Engineer: The target is an antibiotic biosynthesis monooxygenase family protein from Gammaproteobacteria, possibly a single domain of it: MIAVIYRSYVEPEKENHYMQLWKTIANYFVEYRGAIGSSLHKTQEGYWLVYSRWTDQETRDKSWPSDDEPSQMLPENIRHAITEIKKCVDQSRKFPEICMEIKDDLLVGV

The starting design is a 74-residue minibinder: QKNLNEVNYKGFTLKGVIHFLRSELLEEDAERIAEIAERMMEAGALESREGADKFEAEILRRVREAKARRAAQQ

A model of the two together, with the target as the first chain:
């Protein structure tokens, strides 16, 4: 099992919209595209961080779109959400992804 | 029957394809195309990038044809 961290600066006025769009997309990928799960964080530094889990790197690479345009075989509301979430993010300040092998997991649910 | 949640190239799963078809088409058309999509996936369409591209193109073509047929009936 692997984890991937990706980070974004979100325009302050668009933070609630970003959260709603992220939830819509994340839930869809868990239900229909083989994601295990994810969690969304706003850091004290002011950027947003997603922690996401996949079975392995091959599964993630196979499931992740190869380009920036959403697939035409995604439902219209999901294609729209993917397009709109990019508008919430400051594209001039990008972070590299962090890919990690999960060695142990002591997280407990609420 | 293949695992409905198995992930393949371009992130297609049978469950995801069926959900897409039902979001775009009337139930009868969606079910007909879903059977075709299932057979293509069982034949290994999604085991390569090229196969996944052809699968996507074929499914989208059938969706457009089904929509055009329904529009002509109005």
């Amino acid at each position: 099992m692997i984890a991937v961290i990706y980070r974004s600066y979100v325009e302050p006025e668009k933070e609630n919209h970003y959260m709603q769009l992220w939830k819509t997309i994340a839930n869809y990928f868990v239900e229909y595209r083989g994601a295990i799960g994810s969690s969304l964080h706003k850091t004290q530094e002011g950027y947003w961080l997603v922690y996401s889990r996949w079975t392995d790197q091959e599964t993630r690479d196979k499931s992740w779109p190869s380009d920036d345009e959403p697939s035409q075989m995604l439902p219209e509301n999901i294609r729209h959400a993917i397009t709109e979430i990019k508008k919430c993010v400051d594209q001039s300040r990008k972070f590299p992804e962090i890919c990690m092998e999960i060695k142990d997991d002591l997280l407990v649910g609420v | 029957q293949k695992n409905l949640n198995e992930v393949n190239y371009k992130g297609f799963t049978l469950k995801g394809v069926i959900h897409f078809l039902r979001s775009e088409l009337l139930e009868e058309d969606a079910e007909r195309i879903a059977e075709i999509a299932e057979r293509m996936m069982e034949a290994g369409a999604l085991e390569s990038r090229e196969g996944a591209d052809k699968f996507e193109a074929e499914i989208l073509r059938r969706v457009r044809e089904a929509k055009a047929r329904r529009a002509a009936q109005q």

How does it sit on the target?

Analyst: It has no reliably predicted placement. All structures and binding outcomes here come from computation, not measurement.

Engineer: Does binding get better or worse with H19Y+R49A in the binder?

Analyst: Most likely neither, by prediction, so we keep the start. Y19, in the first helix, lies against target Y28, Y32 and P75, while A49, in the third, makes no lasting contact.

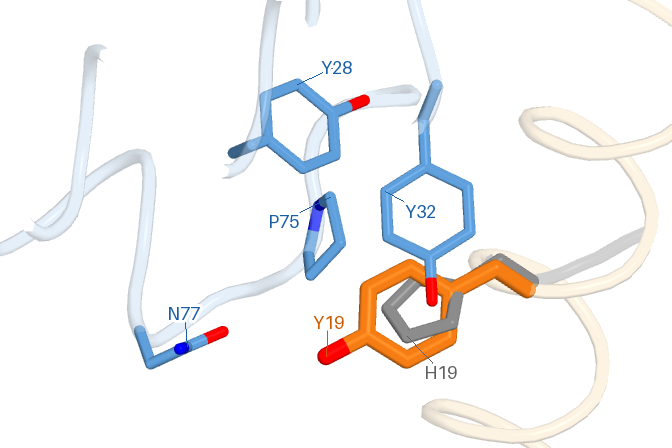
H19Y near target Y28, Y32, P75 and N77, with old side chains gray, new ones orange and target residues blue. Dashes in these pictures mark polar contacts in a single prediction; the discussion ignores those that don't recur across predictions.

Engineer: Is K10Q tighter or looser than the start?

Analyst: Neither; predicted affinity is about the same. With lysine or glutamine at this loop position, the placement is uncertain. The start stays.

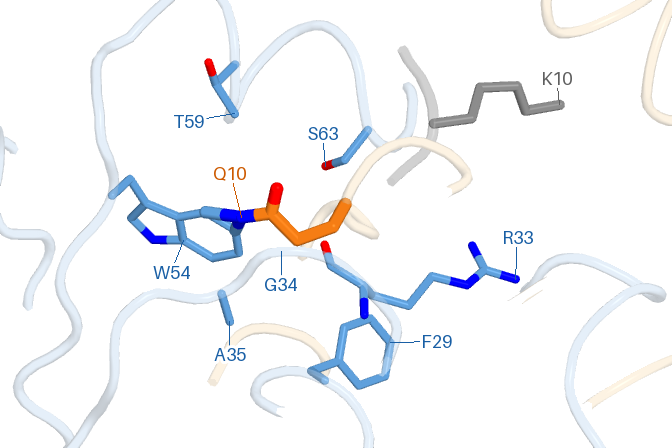
K10Q, with the old binder overlaid on the new pose, near target R33, G34, T59 and S63.

Engineer: Is binding gained or reduced with N8Y+K10M?

Analyst: Gained, in the model, making this the best design so far. The loop now has a defined placement: M10 hydrogen-bonds through its backbone to target R33 and the K62 backbone, and rests on S71. Y8 only grazes target K62. Neither replacement can take sole credit.

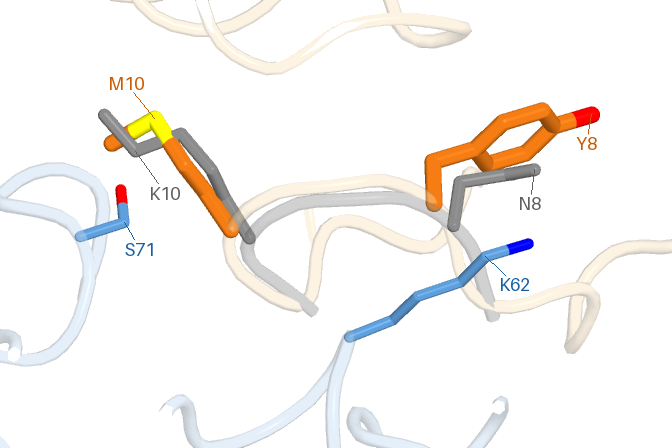
N8Y+K10M near target K62 and S71.

Engineer: Does adding F12Y+G16S favour or disfavour binding?

Analyst: It favours predicted binding, and both carry forward. In the loop, F12 lies against target S71 and M73. Y12 keeps those contacts, adds R33 and hydrogen-bonds to the Q72 and M73 backbones, plausibly through its new hydroxyl. In the first helix, G16 skims target Y28 and Y32, whereas S16 nestles against Y32 and R33. Either could help.

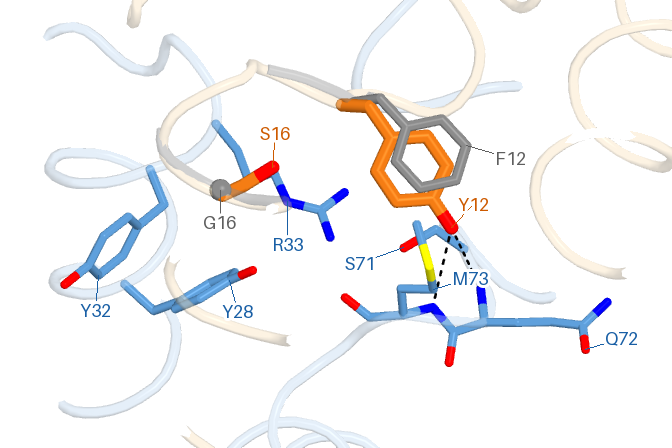
F12Y+G16S near target Y32, R33, S71, Q72 and M73.

Engineer: Your verdict on E6K: tighter, looser or the same?

Analyst: Tighter, as modelled, so it joins the best design so far. Neither residue at this loop position keeps hold of the target, so contacts don't explain the gain.

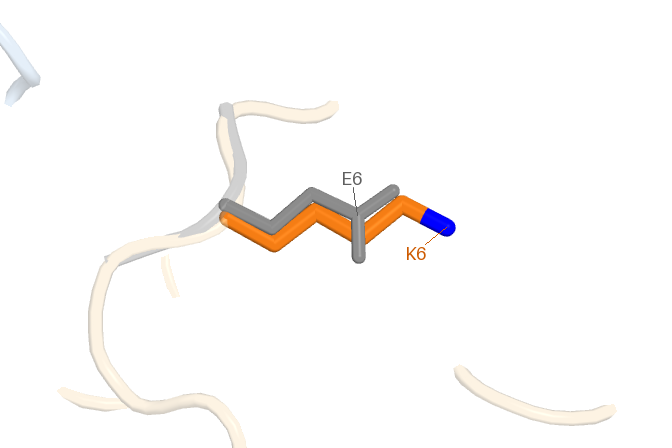
E6K, with no target residue near enough to draw.

Engineer: Better or worse with N5G+F20H?

Analyst: Much worse, the model says, and the placement becomes uncertain. Loop residue N5 only brushes target E31, but F20, in the first helix, covers M73 and L74. Polar histidine probably suits that greasy patch poorly, though glycine may also loosen the loop.

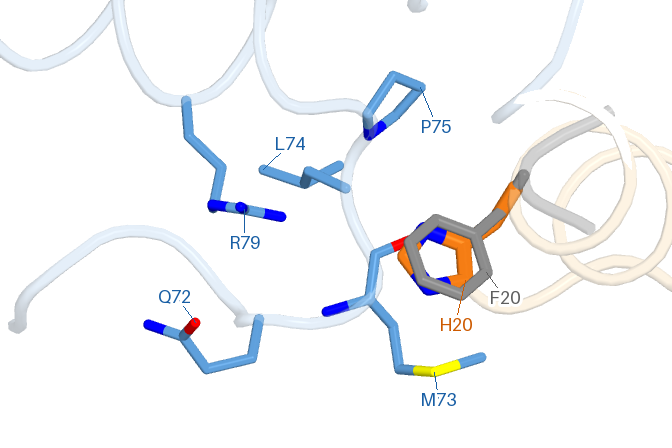
F20H near target M73, L74 and P75.

Engineer: Is Y8E+F20M tighter or looser than the best design so far?

Analyst: Far looser, by prediction. M20 touches target M73 and P75 instead of M73 and L74, and E8 gains a backbone hydrogen bond to target K62. The binder shifts, forming a salt bridge from its E24 to target R79, but M10 loses its hold on K62 and S71. The new contacts apparently don't compensate.

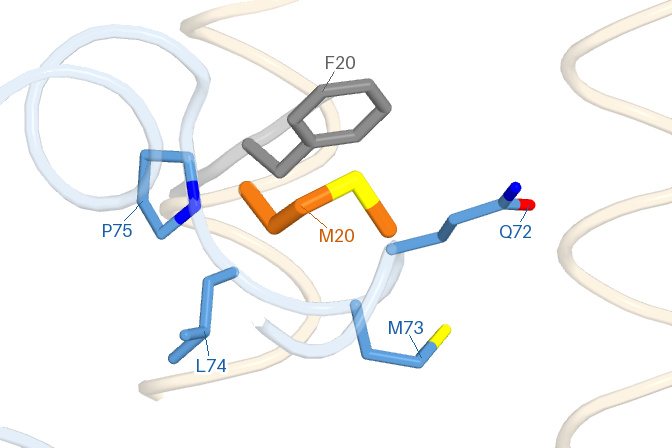
F20M near target M73, L74 and P75.

Engineer: Is binding gained or reduced with Y12Q+E56D?

Analyst: Sharply reduced, in the model. Q12 contacts only target S71, giving up the tyrosine's reach to R33, Q72 and M73. In the third helix, E56 hydrogen-bonds to target Q72, while the shorter D56 bonds to S71 and touches M73. Losing both links to Q72 may contribute.

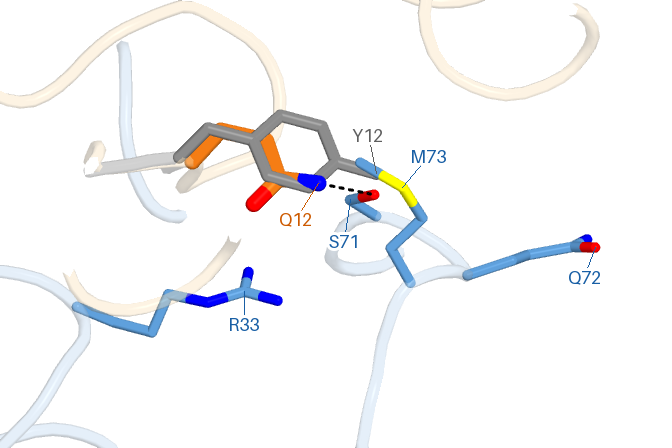
Y12Q near target R33, S71, Q72 and M73.

Engineer: How does K15G+F20W affect binding?

Analyst: It disfavours predicted binding. K15, in the first helix, makes a salt bridge and hydrogen bond with target E31 and leans on Y32; glycine merely skims Y32. W20 keeps target M73 and L74 and adds P75. The lost charge pair is a plausible cause, but the larger ring may share the blame.

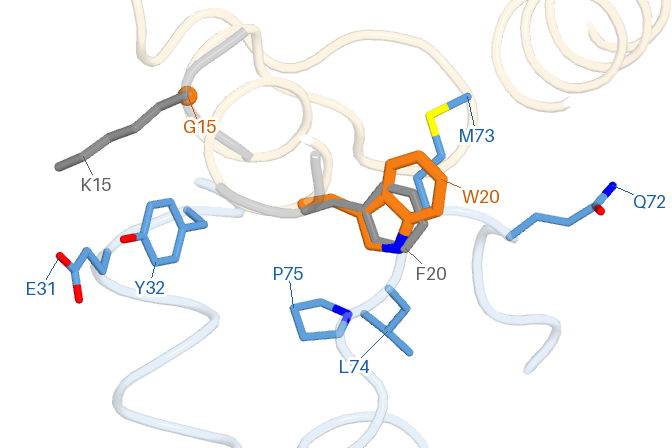
K15G+F20W near target E31, Y32, M73, L74 and P75.

Engineer: And the verdict on V17I+F20S?

Analyst: Much looser, as computed, with no dependable placement. V17, in the first helix, and F20 both press on target M73. Isoleucine stays hydrophobic, so I suspect the small, polar serine more, though the two aren't separated.

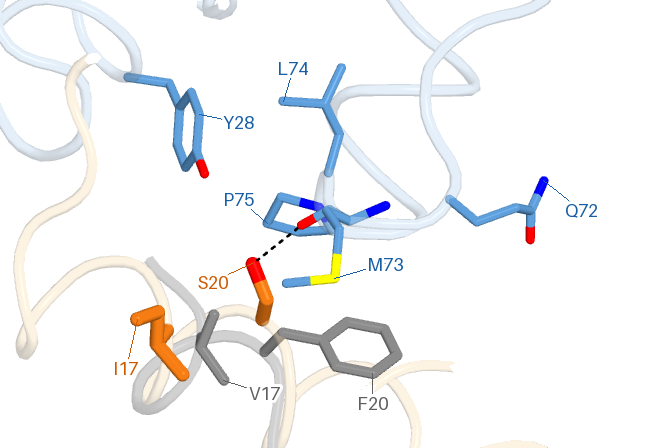
V17I+F20S near target Y28, M73, L74 and P75.

Engineer: Does binding get better or worse with M10K+L26S?

Analyst: Better, by prediction, and this becomes the best design so far. The restored lysine makes the same backbone bonds to target R33 and K62 and the same contact with S71, so those don't require methionine. Binder Y9 now rests on target K62. Loop position 26 has no lasting target contact either way, and the source of the gain is unclear.

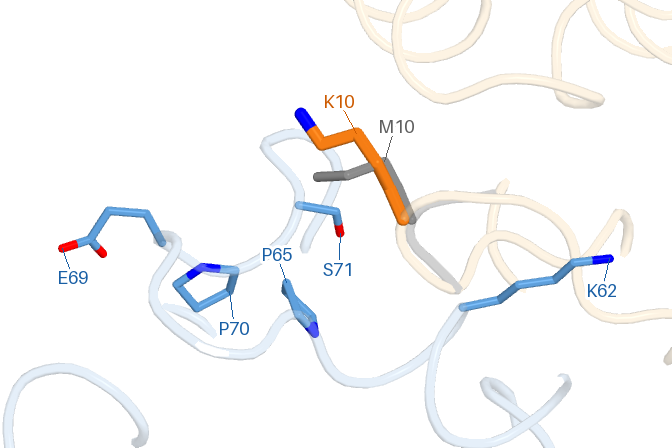
M10K near target K62, P65, E69, P70 and S71.

Engineer: Tighter or looser with K10H+Y12N?

Analyst: Looser, the model says. H10 preserves the lysine's contacts, but N12 only grazes target R33, S71 and M73 and loses the bonds to the Q72 and M73 backbones. That suggests asparagine is too short to stand in for tyrosine.

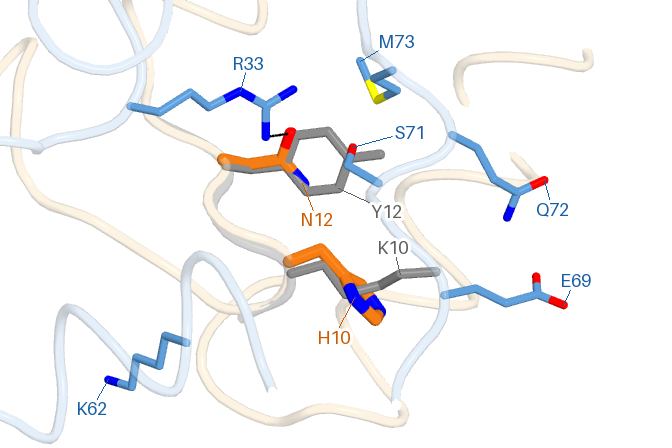
K10H+Y12N near target R33, K62, S71, Q72 and M73.

Engineer: Is binding gained or reduced with G11S+Y12H?

Analyst: Greatly reduced, by prediction. In the loop, G11 makes backbone hydrogen bonds to target R33 and K62, whereas S11 just rests on K62. H12 retains only target M73. The binder shifts, and K10 loses its backbone bonds too. This close approach may need glycine's compactness, though the tyrosine is also gone.

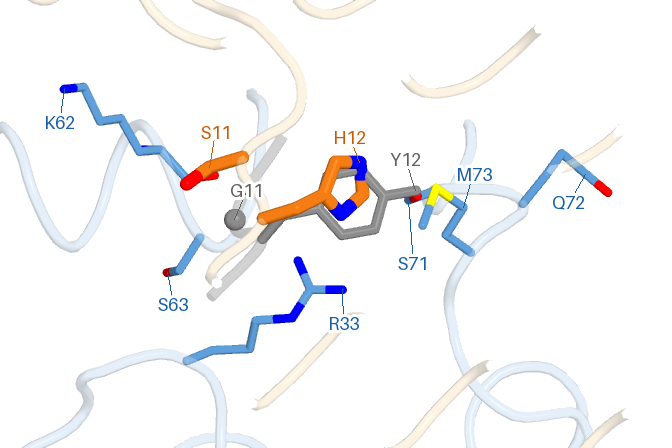
G11S+Y12H near target R33, K62, S71, Q72 and M73.

Engineer: Does N5Q+E56D favour or disfavour binding?

Analyst: It disfavours it, as modelled. Q5 turns a glancing contact with target E31 into a hydrogen bond to its backbone. D56 still touches target Q72 but loses glutamate's bond to that backbone, perhaps for lack of reach. Binder Y12 also loses its S71 contact and M73 bond on the target.

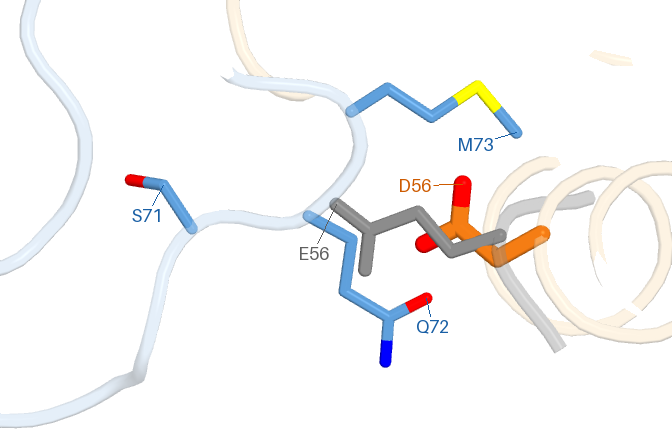
E56D near target S71, Q72 and M73.

Engineer: What is the verdict on Y9T+K10F?

Analyst: Far looser, by prediction. T9 hardly reaches target K62, where Y9 lies snugly, and F10 loses the backbone bonds to R33 and K62. Binder G11 and Y12 each lose a hydrogen bond as well, suggesting that the loop grips as a unit.

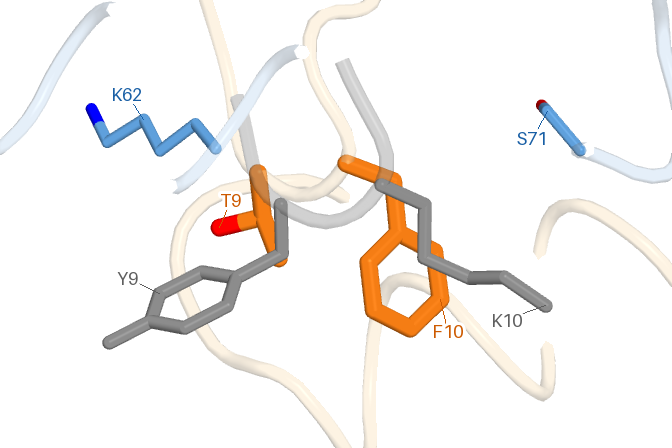
Y9T+K10F near target K62 and S71.

Engineer: Better or worse with Y12W?

Analyst: Much worse, in the model. Tryptophan still lies against target R33 and M73, but loses S71 and the bonds to the Q72 and M73 backbones. Binder K10, S16 and F20 each lose a contact. This replacement comes alone, so an aromatic ring is evidently not enough; tyrosine's size and hydroxyl probably both matter.

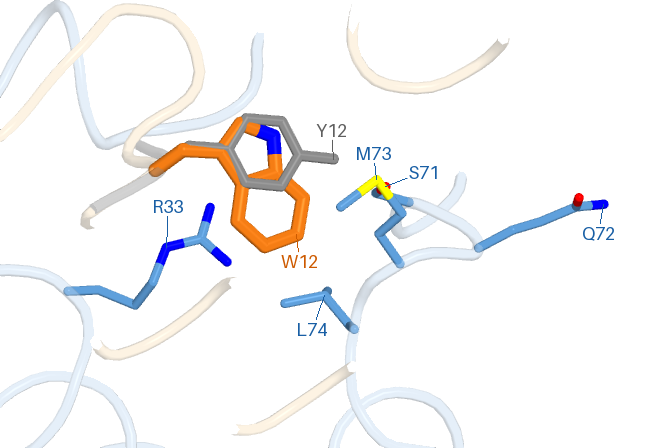
Y12W near target R33, S71, Q72, M73 and L74.

Engineer: Is H19Q+E56R tighter or looser?

Analyst: Much looser, as computed. H19 hydrogen-bonds to target Y32 and touches both it and P75; Q19 keeps only the touch on Y32. R56 trades target Q72 for M73, and binder Y9 and K10 lose contacts. Arginine likely cannot replace glutamate as a hydrogen-bond acceptor, but either replacement could hurt.

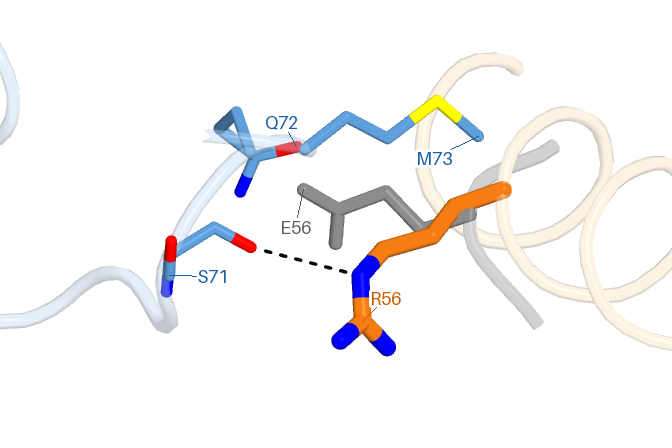
E56R near target S71, Q72 and M73.

Engineer: Is binding gained or reduced with F20R+E56D?

Analyst: Heavily reduced, by prediction, leaving no reliable placement. Arginine puts a charge where phenylalanine covers hydrophobic target M73 and L74, and aspartate shortens the side chain that bonds to Q72. Other designs with D56 keep a placement, so I suspect arginine more.

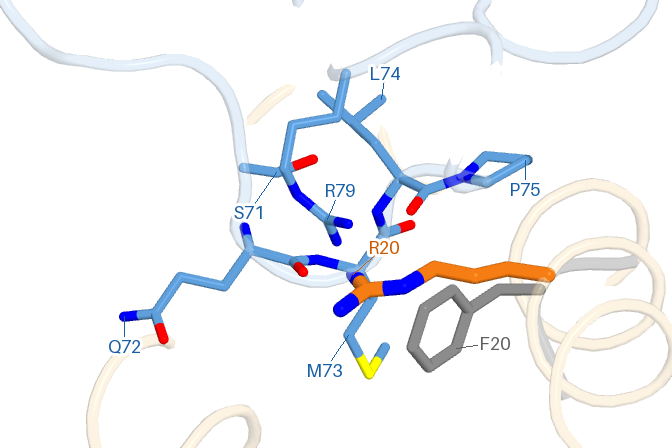
F20R, overlaid on the earlier design's pose, near target M73, L74, P75 and R79.

Engineer: Does G11L+F20G favour or disfavour binding?

Analyst: It strongly disfavours predicted binding, and the placement is again uncertain. Leucine may crowd the loop where G11 bonds to target R33 and K62, while G20 has no side chain to cover M73 and L74.

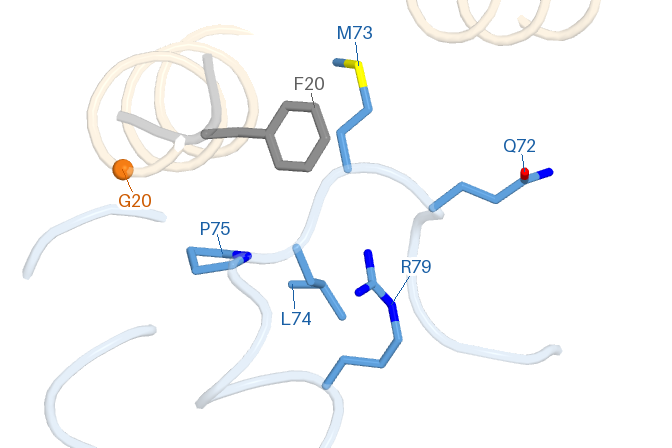
F20G, overlaid on the earlier design's pose, near target M73, L74, P75 and R79.

Engineer: Which design is best overall?

Analyst: The one carrying E6K+N8Y+F12Y+G16S+L26S, with lysine back at position 10: QKNLNKVYYKGYTLKSVIHFLRSELSEEDAERIAEIAERMMEAGALESREGADKFEAEILRRVREAKARRAAQQ

It is predicted to bind far better than the start, with a confidently modelled interface.

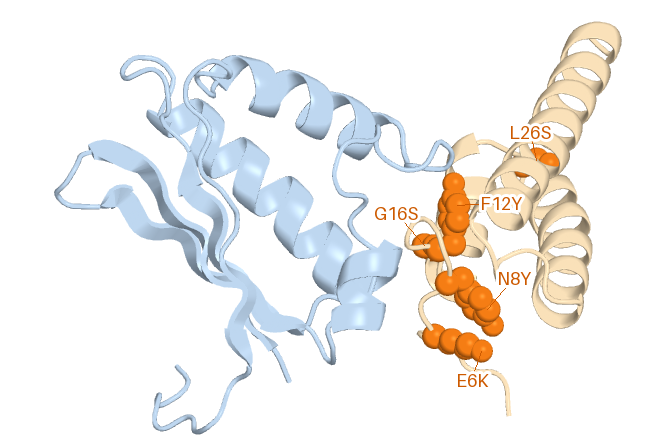
The final complex, with the target pale blue, the binder pale orange and side chains that differ from the start as orange spheres.

Engineer: What does this target want from a binder?

Analyst: The predictions favour a loop whose backbone bonds to target R33 and K62 through positions 10 and 11. Lysine or methionine works at 10, alongside glycine at 11 and tyrosine at 9. The clearest preference is tyrosine at 12, lying against target R33, S71 and M73 and bonding to the Q72 and M73 backbones.

In the first helix, they favour a positive K15 opposite target E31, a small S16 against Y32 and R33, and H19 bonding to Y32. Target M73 gathers a hydrophobic cluster of binder V17, F20, F55, I59 and L60, while binder E56 has the length to bond to target Q72.

They argue against replacing Y12, even with tryptophan, adding a side chain at 11, shortening E56 or reversing its charge, and putting small, polar or charged residues at 20. Even methionine and tryptophan at 20 appear only in designs predicted to bind worse. Most of these preferences rest on paired replacements, so they are less certain than the one at position 12.